Student: The target is a DUF982 domain-containing protein from Phnomibacter. Its site is mostly helical, mixing aromatic, aliphatic and charged side chains, and the binder is an antibody Fv.

Target: MRNFTPEDLIAFHYNESSLTDTVAIAEALESSWPLQEKYRVIQDAARSLDRAKTAPRRQSVEAILAYGMAEIDTPTME

Starting design: VH: EVQLEQSGAELMKPGASVKISCKATGYSITRSYMEWIKQRPGHSLEWIGEIAPSSGSTYYNEKVKGKVTFTADASSNTAYMQLSSLTSEDSAVYYCARGLNPFGYWGQGTTLTVSS VL: DIELTQSPATLSVTPGDSVSLSCRASQSVSQQLHWYQQKSHESPRLLIKYASLLQSGIPSRFSGSGSGTDFTLSINSVETEDFGVYFCQQGFDLPYTFGGGTKLDIK

Here is the predicted structure of the unmutated complex.
């Protein structure tokens, strides 16, 4: 019923979701293979960004901004 | 009622290979990841990796690279882990668990003993 | 790899006591921290998921708290069936990792 966007899954990953959304996503991840696949993709992408944070402070900010813009324009999570 | 039933204990010699099975009932393995976890006596749990049975895609912990191979057979609803070139460090209980984490369903464990 | 450090290593208690077990991560794992109980010769059992959500079928005397790097499992009024080893596990980043465990013994 509820369709979770990439932004919803990212918020879940970083503990930025409401309690209601956190419970709903946790439950959906137990039973929805398509959602599990999408979450693994997001987990892998977030890991790549975290590694970029070891770069100089300016480069870290640039990487975060590029990641945010890519997710806004990422129609292929479907 | 989800259940994961693993193959029985194995006693092996160094250098051999062994294949441990994990048969699922109560769900199709193509609807989830299958995770593998190692526990040596007196040690904590160590995540070995996972397979996505629907695609065959795998992820291995770097610590076990070249040691383990995951496969799955959708028609028998069974996942497999093969360990090769066995050494005494491979002696452990091996668990399968239904992914994605957290791991709510575990197999009963398969004890592997590697001795001369 | 994200390292999880559990303390204390062993905790001896009398049934009826309330206890807290600590798990500290080497870097933030957000709320992606889960707790398991393992009794002798058994598979681990999931107790708490995502730091604070009680797994179905687990007694309400178990609770979890924390986020980021510092996490706590609390058992209110320990019962004799609760002794065993408790592990934390992070699911934030691959490879998934477990803490070294806290053994809960009857005093």

Tutor: Every structure and binding effect here is computed, not measured. H: and L: mark the binder's heavy and light chains, each numbered sequentially, and target residues have no prefix. At the start, H:Y33 lies against W33, Q36 and R40, H:E50 pairs with R40, and the light chain covers F12, H13 and Y14.

Student: Is H:S32->Y + L:L53->V + L:L94->F an improvement over the starting design?

Tutor: No, it's a predicted step backward. H:S32 only grazes W33 and Q36, whereas tyrosine meets Q36 and hydrogen-bonds to the E30 backbone. L:V53 keeps V23 and adds A26, and L:F94 settles against R47. However, H:Y33 and H:L100 both lose Q36. The new contacts may cost better ones, though no single substitution can be blamed.

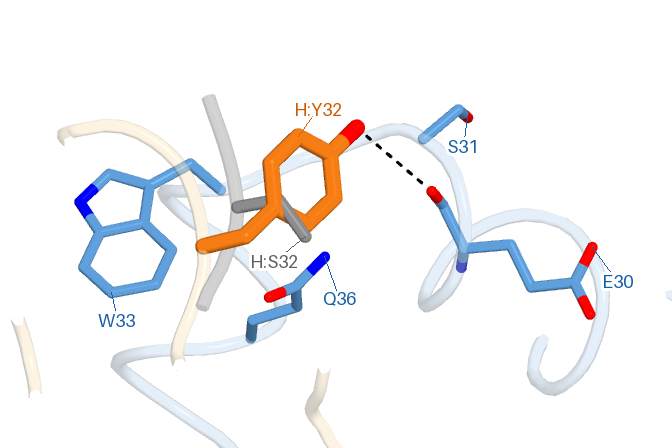
H:S32->Y near E30, W33 and Q36, with the old side chain gray, the new one orange and target residues blue. Here and below, any dashes link polar atoms that lie close in one sampled model; the text goes by what most predictions agree on, which may be fewer bonds.

Student: Would H:L100->R disrupt binding?

Tutor: Yes, binding is predicted to suffer. The leucine in CDR-H3 rests on Q36 and Y39, and the mutant has no reliable pose. Plausibly, a long cation near R40 is a poor substitute for nonpolar packing.

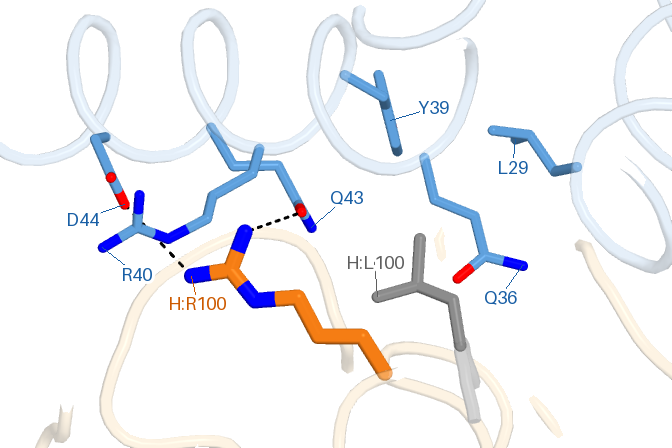
H:L100->R with target residues L29, Q36, Y39 and R40.

Student: Sort H:Y33->N into one of three bins: stronger binder, weaker binder, or no change.

Tutor: Weaker binder, as modelled. The mutant's placement is uncertain, but asparagine probably cannot replace the broad ring lying against W33, Q36 and R40.

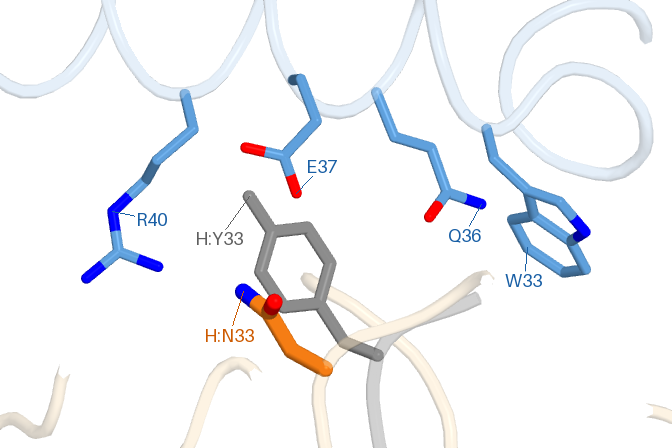
H:Y33->N with target residues W33, Q36 and R40.

Student: Does L:L94->E improve on the best design so far?

Tutor: No, it's a computed setback. This CDR-L3 leucine skims R40, D44 and R47. Glutamate might seem suited to the arginines, but D44 could repel it. Without a dependable pose, that remains a guess.

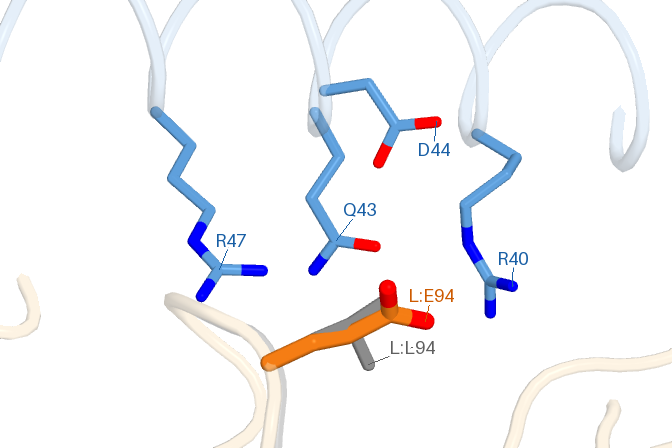
L:L94->E laid onto the earlier design's pose, near R40, D44 and R47.

Student: Would H:T30->S + H:Y33->A + L:L53->N disrupt binding?

Tutor: Yes, the predicted disruption is severe. H:T30 only brushes W33, but H:Y33 supplies aromatic packing and L:L53 covers V23. Stripping away that surface is a likely cause, although the mutant cannot be placed reliably and the effects cannot be separated.

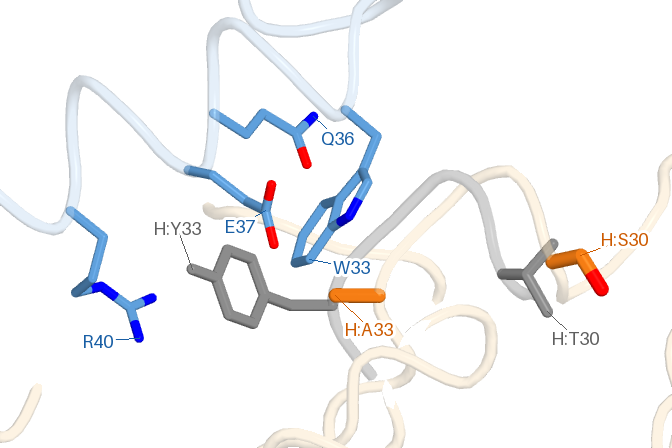
H:Y33->A + H:T30->S with target residues W33, Q36 and R40.

Student: Is H:R31->L stronger, weaker or unchanged?

Tutor: Essentially unchanged in the prediction. Arginine grazes S31, W33 and Q36, and leucine is similarly marginal beside W33 and Q36. Neither seems to contribute much, and the starting design stays.

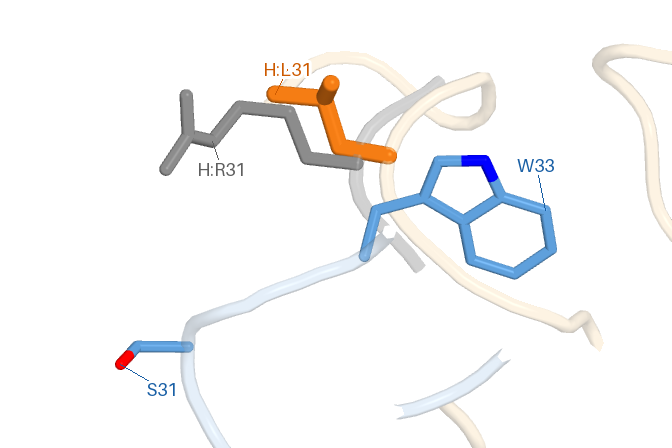
H:R31->L with target residues S31 and W33.

Student: Is H:S32->D an improvement?

Tutor: No, it's a large predicted step backward. The serine's faint contact with W33 and Q36 doesn't explain so large a loss, and no trustworthy pose emerges. Perhaps a carboxylate here must shed water without finding a partner.

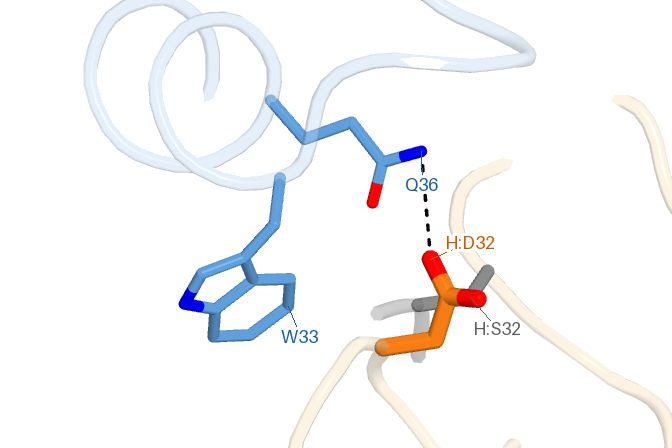
H:S32->D with target residues W33 and Q36.

Student: Would H:Y33->W + L:Q31->L + L:L94->Q disrupt binding?

Tutor: No, modelled binding looks undisturbed. H:W33 still lies against W33 and R40, suggesting that another large ring can serve. L:L31 keeps N15 but gives up the hydrogen bond to the F12 backbone, while L:Q94 gains one to R47. Gains and losses may cancel, and nothing is carried forward.

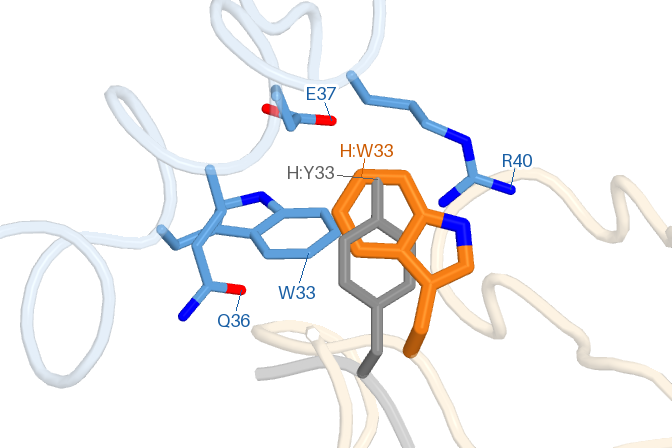
H:Y33->W with target residues W33, Q36 and R40.

Student: Which bin does L:Q32->I go in: stronger, weaker or no change?

Tutor: Stronger binder, by a large predicted margin. This CDR-L1 position trades a hydrogen bond to Y39 for packing against H13, and L:F92 picks up R57. A nonpolar side chain probably suits the H13 ring, while the old bond may have offered little over bonding to water. This mutant becomes the best design so far.

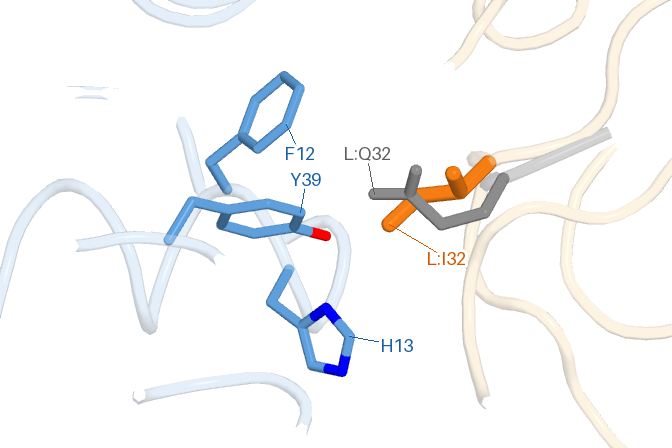
L:Q32->I with target residues F12, H13 and Y39.

Student: On that background, is L:L94->E an improvement?

Tutor: No, computed binding is far weaker. The leucine now rests against R40 and R47, so there may be more packing to lose, besides possible repulsion from D44. Again the mutant's pose is unresolved.

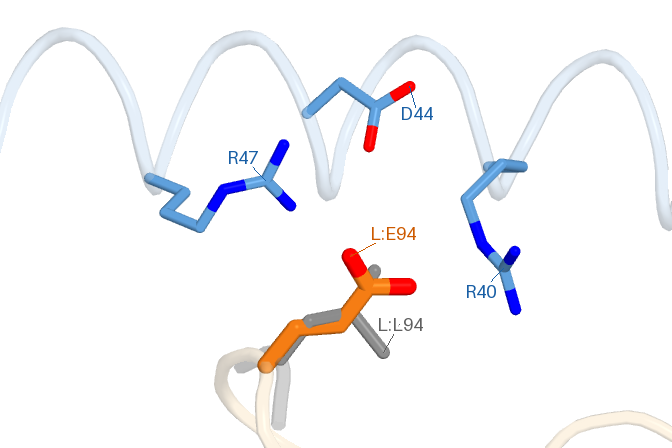
L:L94->E superimposed on the earlier design's pose, beside R40, D44 and R47.

Student: Would H:P102->Y disrupt binding?

Tutor: No, it's predicted to enhance binding. Proline scarcely reaches E30, whereas the longer tyrosine hydrogen-bonds to it, and a hydroxyl is a good donor for a carboxylate. Elsewhere, L:D93 regains a salt bridge with R47, while H:Y33 loses Q36 and L:F92 loses R57. The bond to E30 plausibly drives the gain, and the substitution is kept.

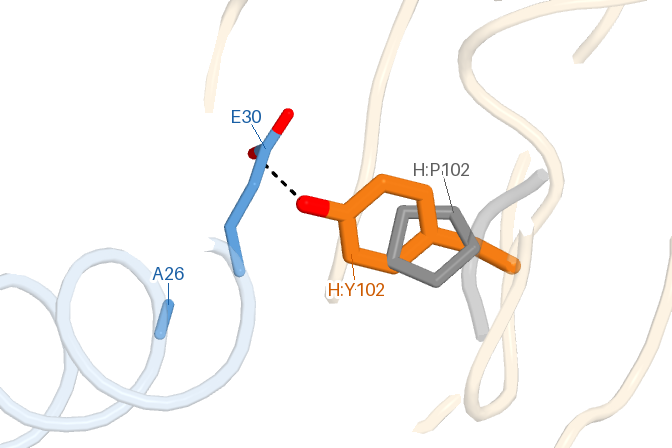
H:P102->Y with target residues A26 and E30.

Student: How does L:L94->K sort: stronger, weaker or no change?

Tutor: No appreciable change is expected. Leucine's packing on R47 gives way to a backbone hydrogen bond with it, and the lysine lies along R40, bringing like charges close. New backbone bonds link H:L100 to R40 and L:F92 to Q43, but L:Y96 loses its bond to R40. The trade seems even, so leucine stays.

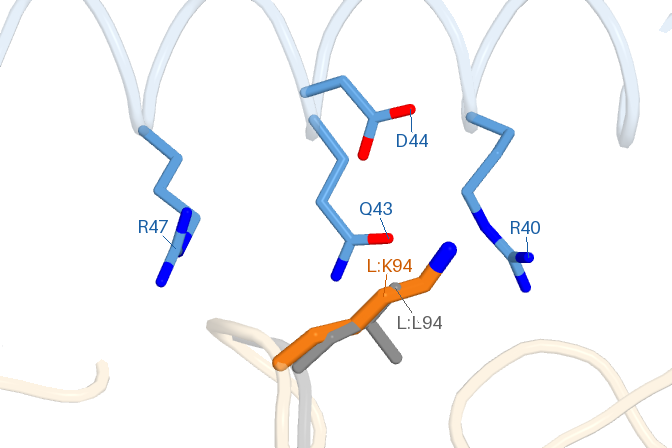
L:L94->K with target residues R40, D44 and R47.

Student: Does H:T30->S + H:R31->Y + H:Y33->S improve on the best design so far?

Tutor: No, it's a major predicted setback. H:S30 remains peripheral, H:Y31 meets W33, and H:S33 hydrogen-bonds to R40. But the ring spanning W33 and R40 is gone, H:A52 leaves W33, and L:Y96 switches from R40 to R47. Together with the asparagine and alanine mutants, this suggests that small side chains cannot stand in for H:Y33.

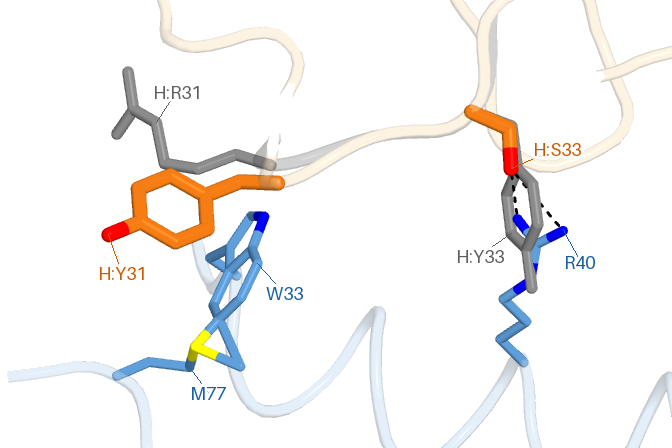
H:Y33->S + H:R31->Y near W33 and R40, with the old binder laid onto the new pose.

Student: Would L:Q31->F + L:D93->G + L:L94->K disrupt binding?

Tutor: No, it enhances modelled binding. L:F31 exchanges the bond to the F12 backbone for packing across F12, N15 and T22. L:G93 gives up the salt bridge with R47, while L:K94, still close to R40, forms one with D44 and a backbone bond to R47. In the framework, L:D1 pairs with R51 and L:I2 meets R47, though in CDR-L2, L:L53 leaves V23. Glycine's flexibility might help lysine reach D44, but that isn't isolated. All three substitutions are carried forward.

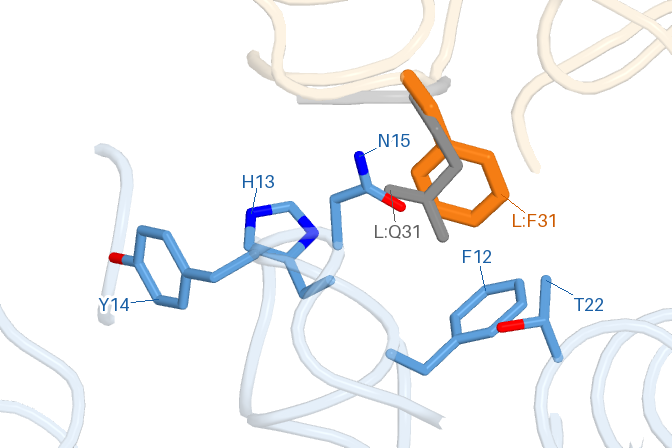
L:Q31->F with target residues F12, N15 and T22.

Student: Sort the reversion L:K94->L: stronger, weaker or no change.

Tutor: Weaker binder, by prediction. Leucine lies against R40 and R47 and keeps the backbone bond, but cannot pair with D44. The L:D1 and L:I2 contacts also vanish, as does the H:L100 bond to R40. So lysine, neutral earlier, helps in this setting, probably because it now reaches D44. It stays.

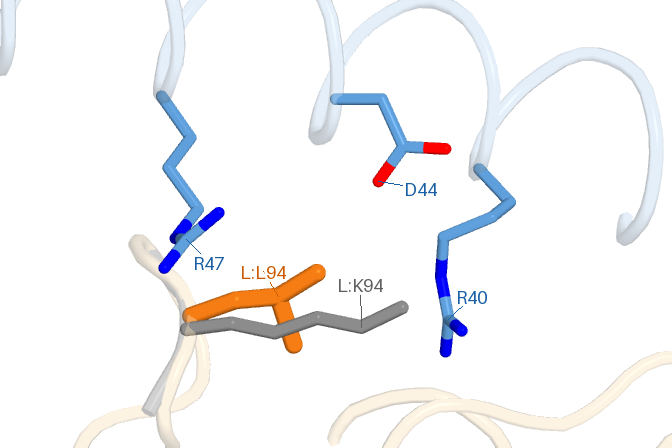
L:K94->L with target residues R40, D44 and R47.

Student: Is H:S55->R + L:I32->L + L:K94->L an improvement?

Tutor: No, it's a computed step backward. H:R55 forms a salt bridge with E37 where serine has no lasting contact, H:S54 engages W33, and L:L32 still covers H13. Yet the D44 pairing and the L:D1 and L:I2 contacts disappear again. Losing lysine could be explanation enough, so the other substitutions remain unjudged.

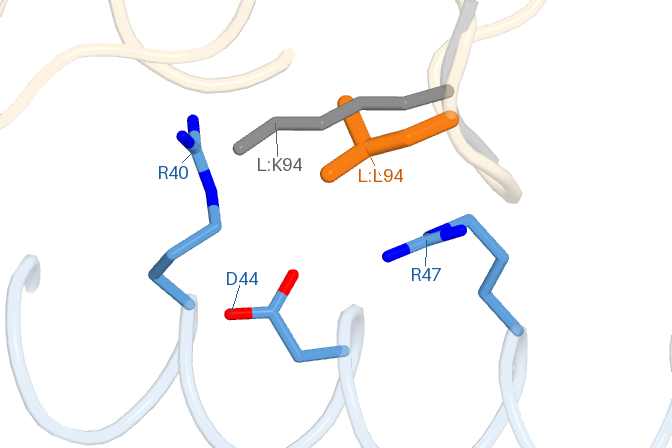
L:K94->L beside target residues R40, D44 and R47.

Student: Would L:F92->P disrupt binding?

Tutor: Yes, predicted binding is badly disrupted. Phenylalanine covers H13 and Y14, and its backbone bonds to Q43. The mutant has no credible pose, but proline removes the aromatic ring and restricts the backbone, which may distort CDR-L3.

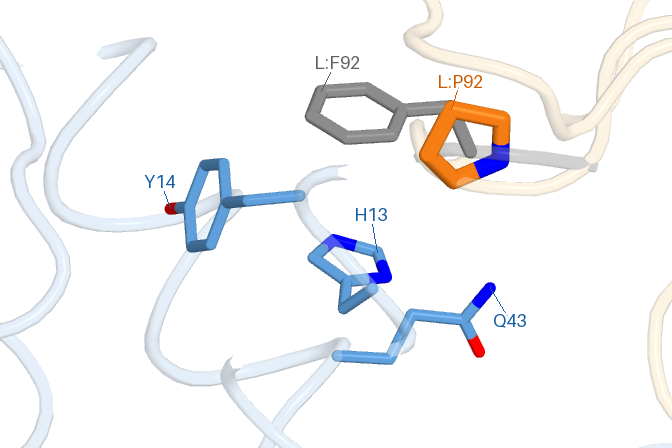
L:F92->P laid onto the earlier design's pose, near H13, Y14 and Q43.

Student: Which design is best overall?

Tutor: The one carrying H:P102->Y + L:Q31->F + L:Q32->I + L:D93->G + L:L94->K. It is predicted to bind far better than the start, and its interface is modelled with confidence.

Final design: VH: EVQLEQSGAELMKPGASVKISCKATGYSITRSYMEWIKQRPGHSLEWIGEIAPSSGSTYYNEKVKGKVTFTADASSNTAYMQLSSLTSEDSAVYYCARGLNYFGYWGQGTTLTVSS VL: DIELTQSPATLSVTPGDSVSLSCRASQSVSFILHWYQQKSHESPRLLIKYASLLQSGIPSRFSGSGSGTDFTLSINSVETEDFGVYFCQQGFGKPYTFGGGTKLDIK

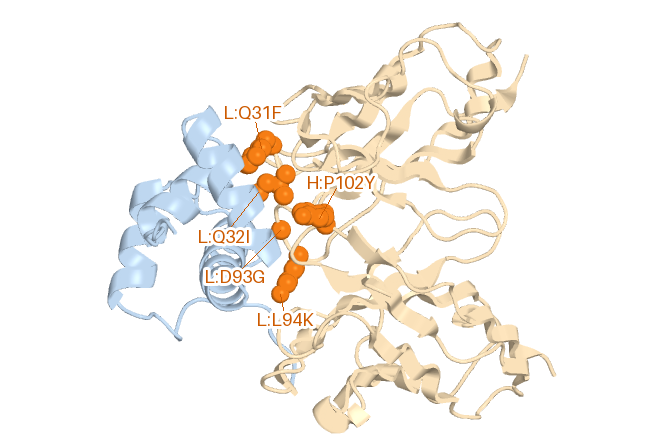
The final complex, with the target pale blue, the binder pale orange and side chains that differ from the start as orange spheres.

Student: What does this target want from a binder?

Tutor: The predictions favor nonpolar cover over F12, H13 and Y14, from L:I32, L:F92 and L:Y50, and probably L:F31, whose effect is never isolated. Around W33, Y39 and R40, they favor a large aromatic such as H:Y33 and the aliphatic H:L100.

They also favor partners for the target's charges: H:Y102 and L:K49 for E30, H:E50 for R40, and L:K94 where it can reach D44. The roles of L:Y50, L:K49 and H:E50 rest on modelled contacts alone.

They disfavor shrinking H:Y33, putting arginine in place of H:L100, replacing H:S32 or L:K94 with an acid, and swapping L:F92 for proline.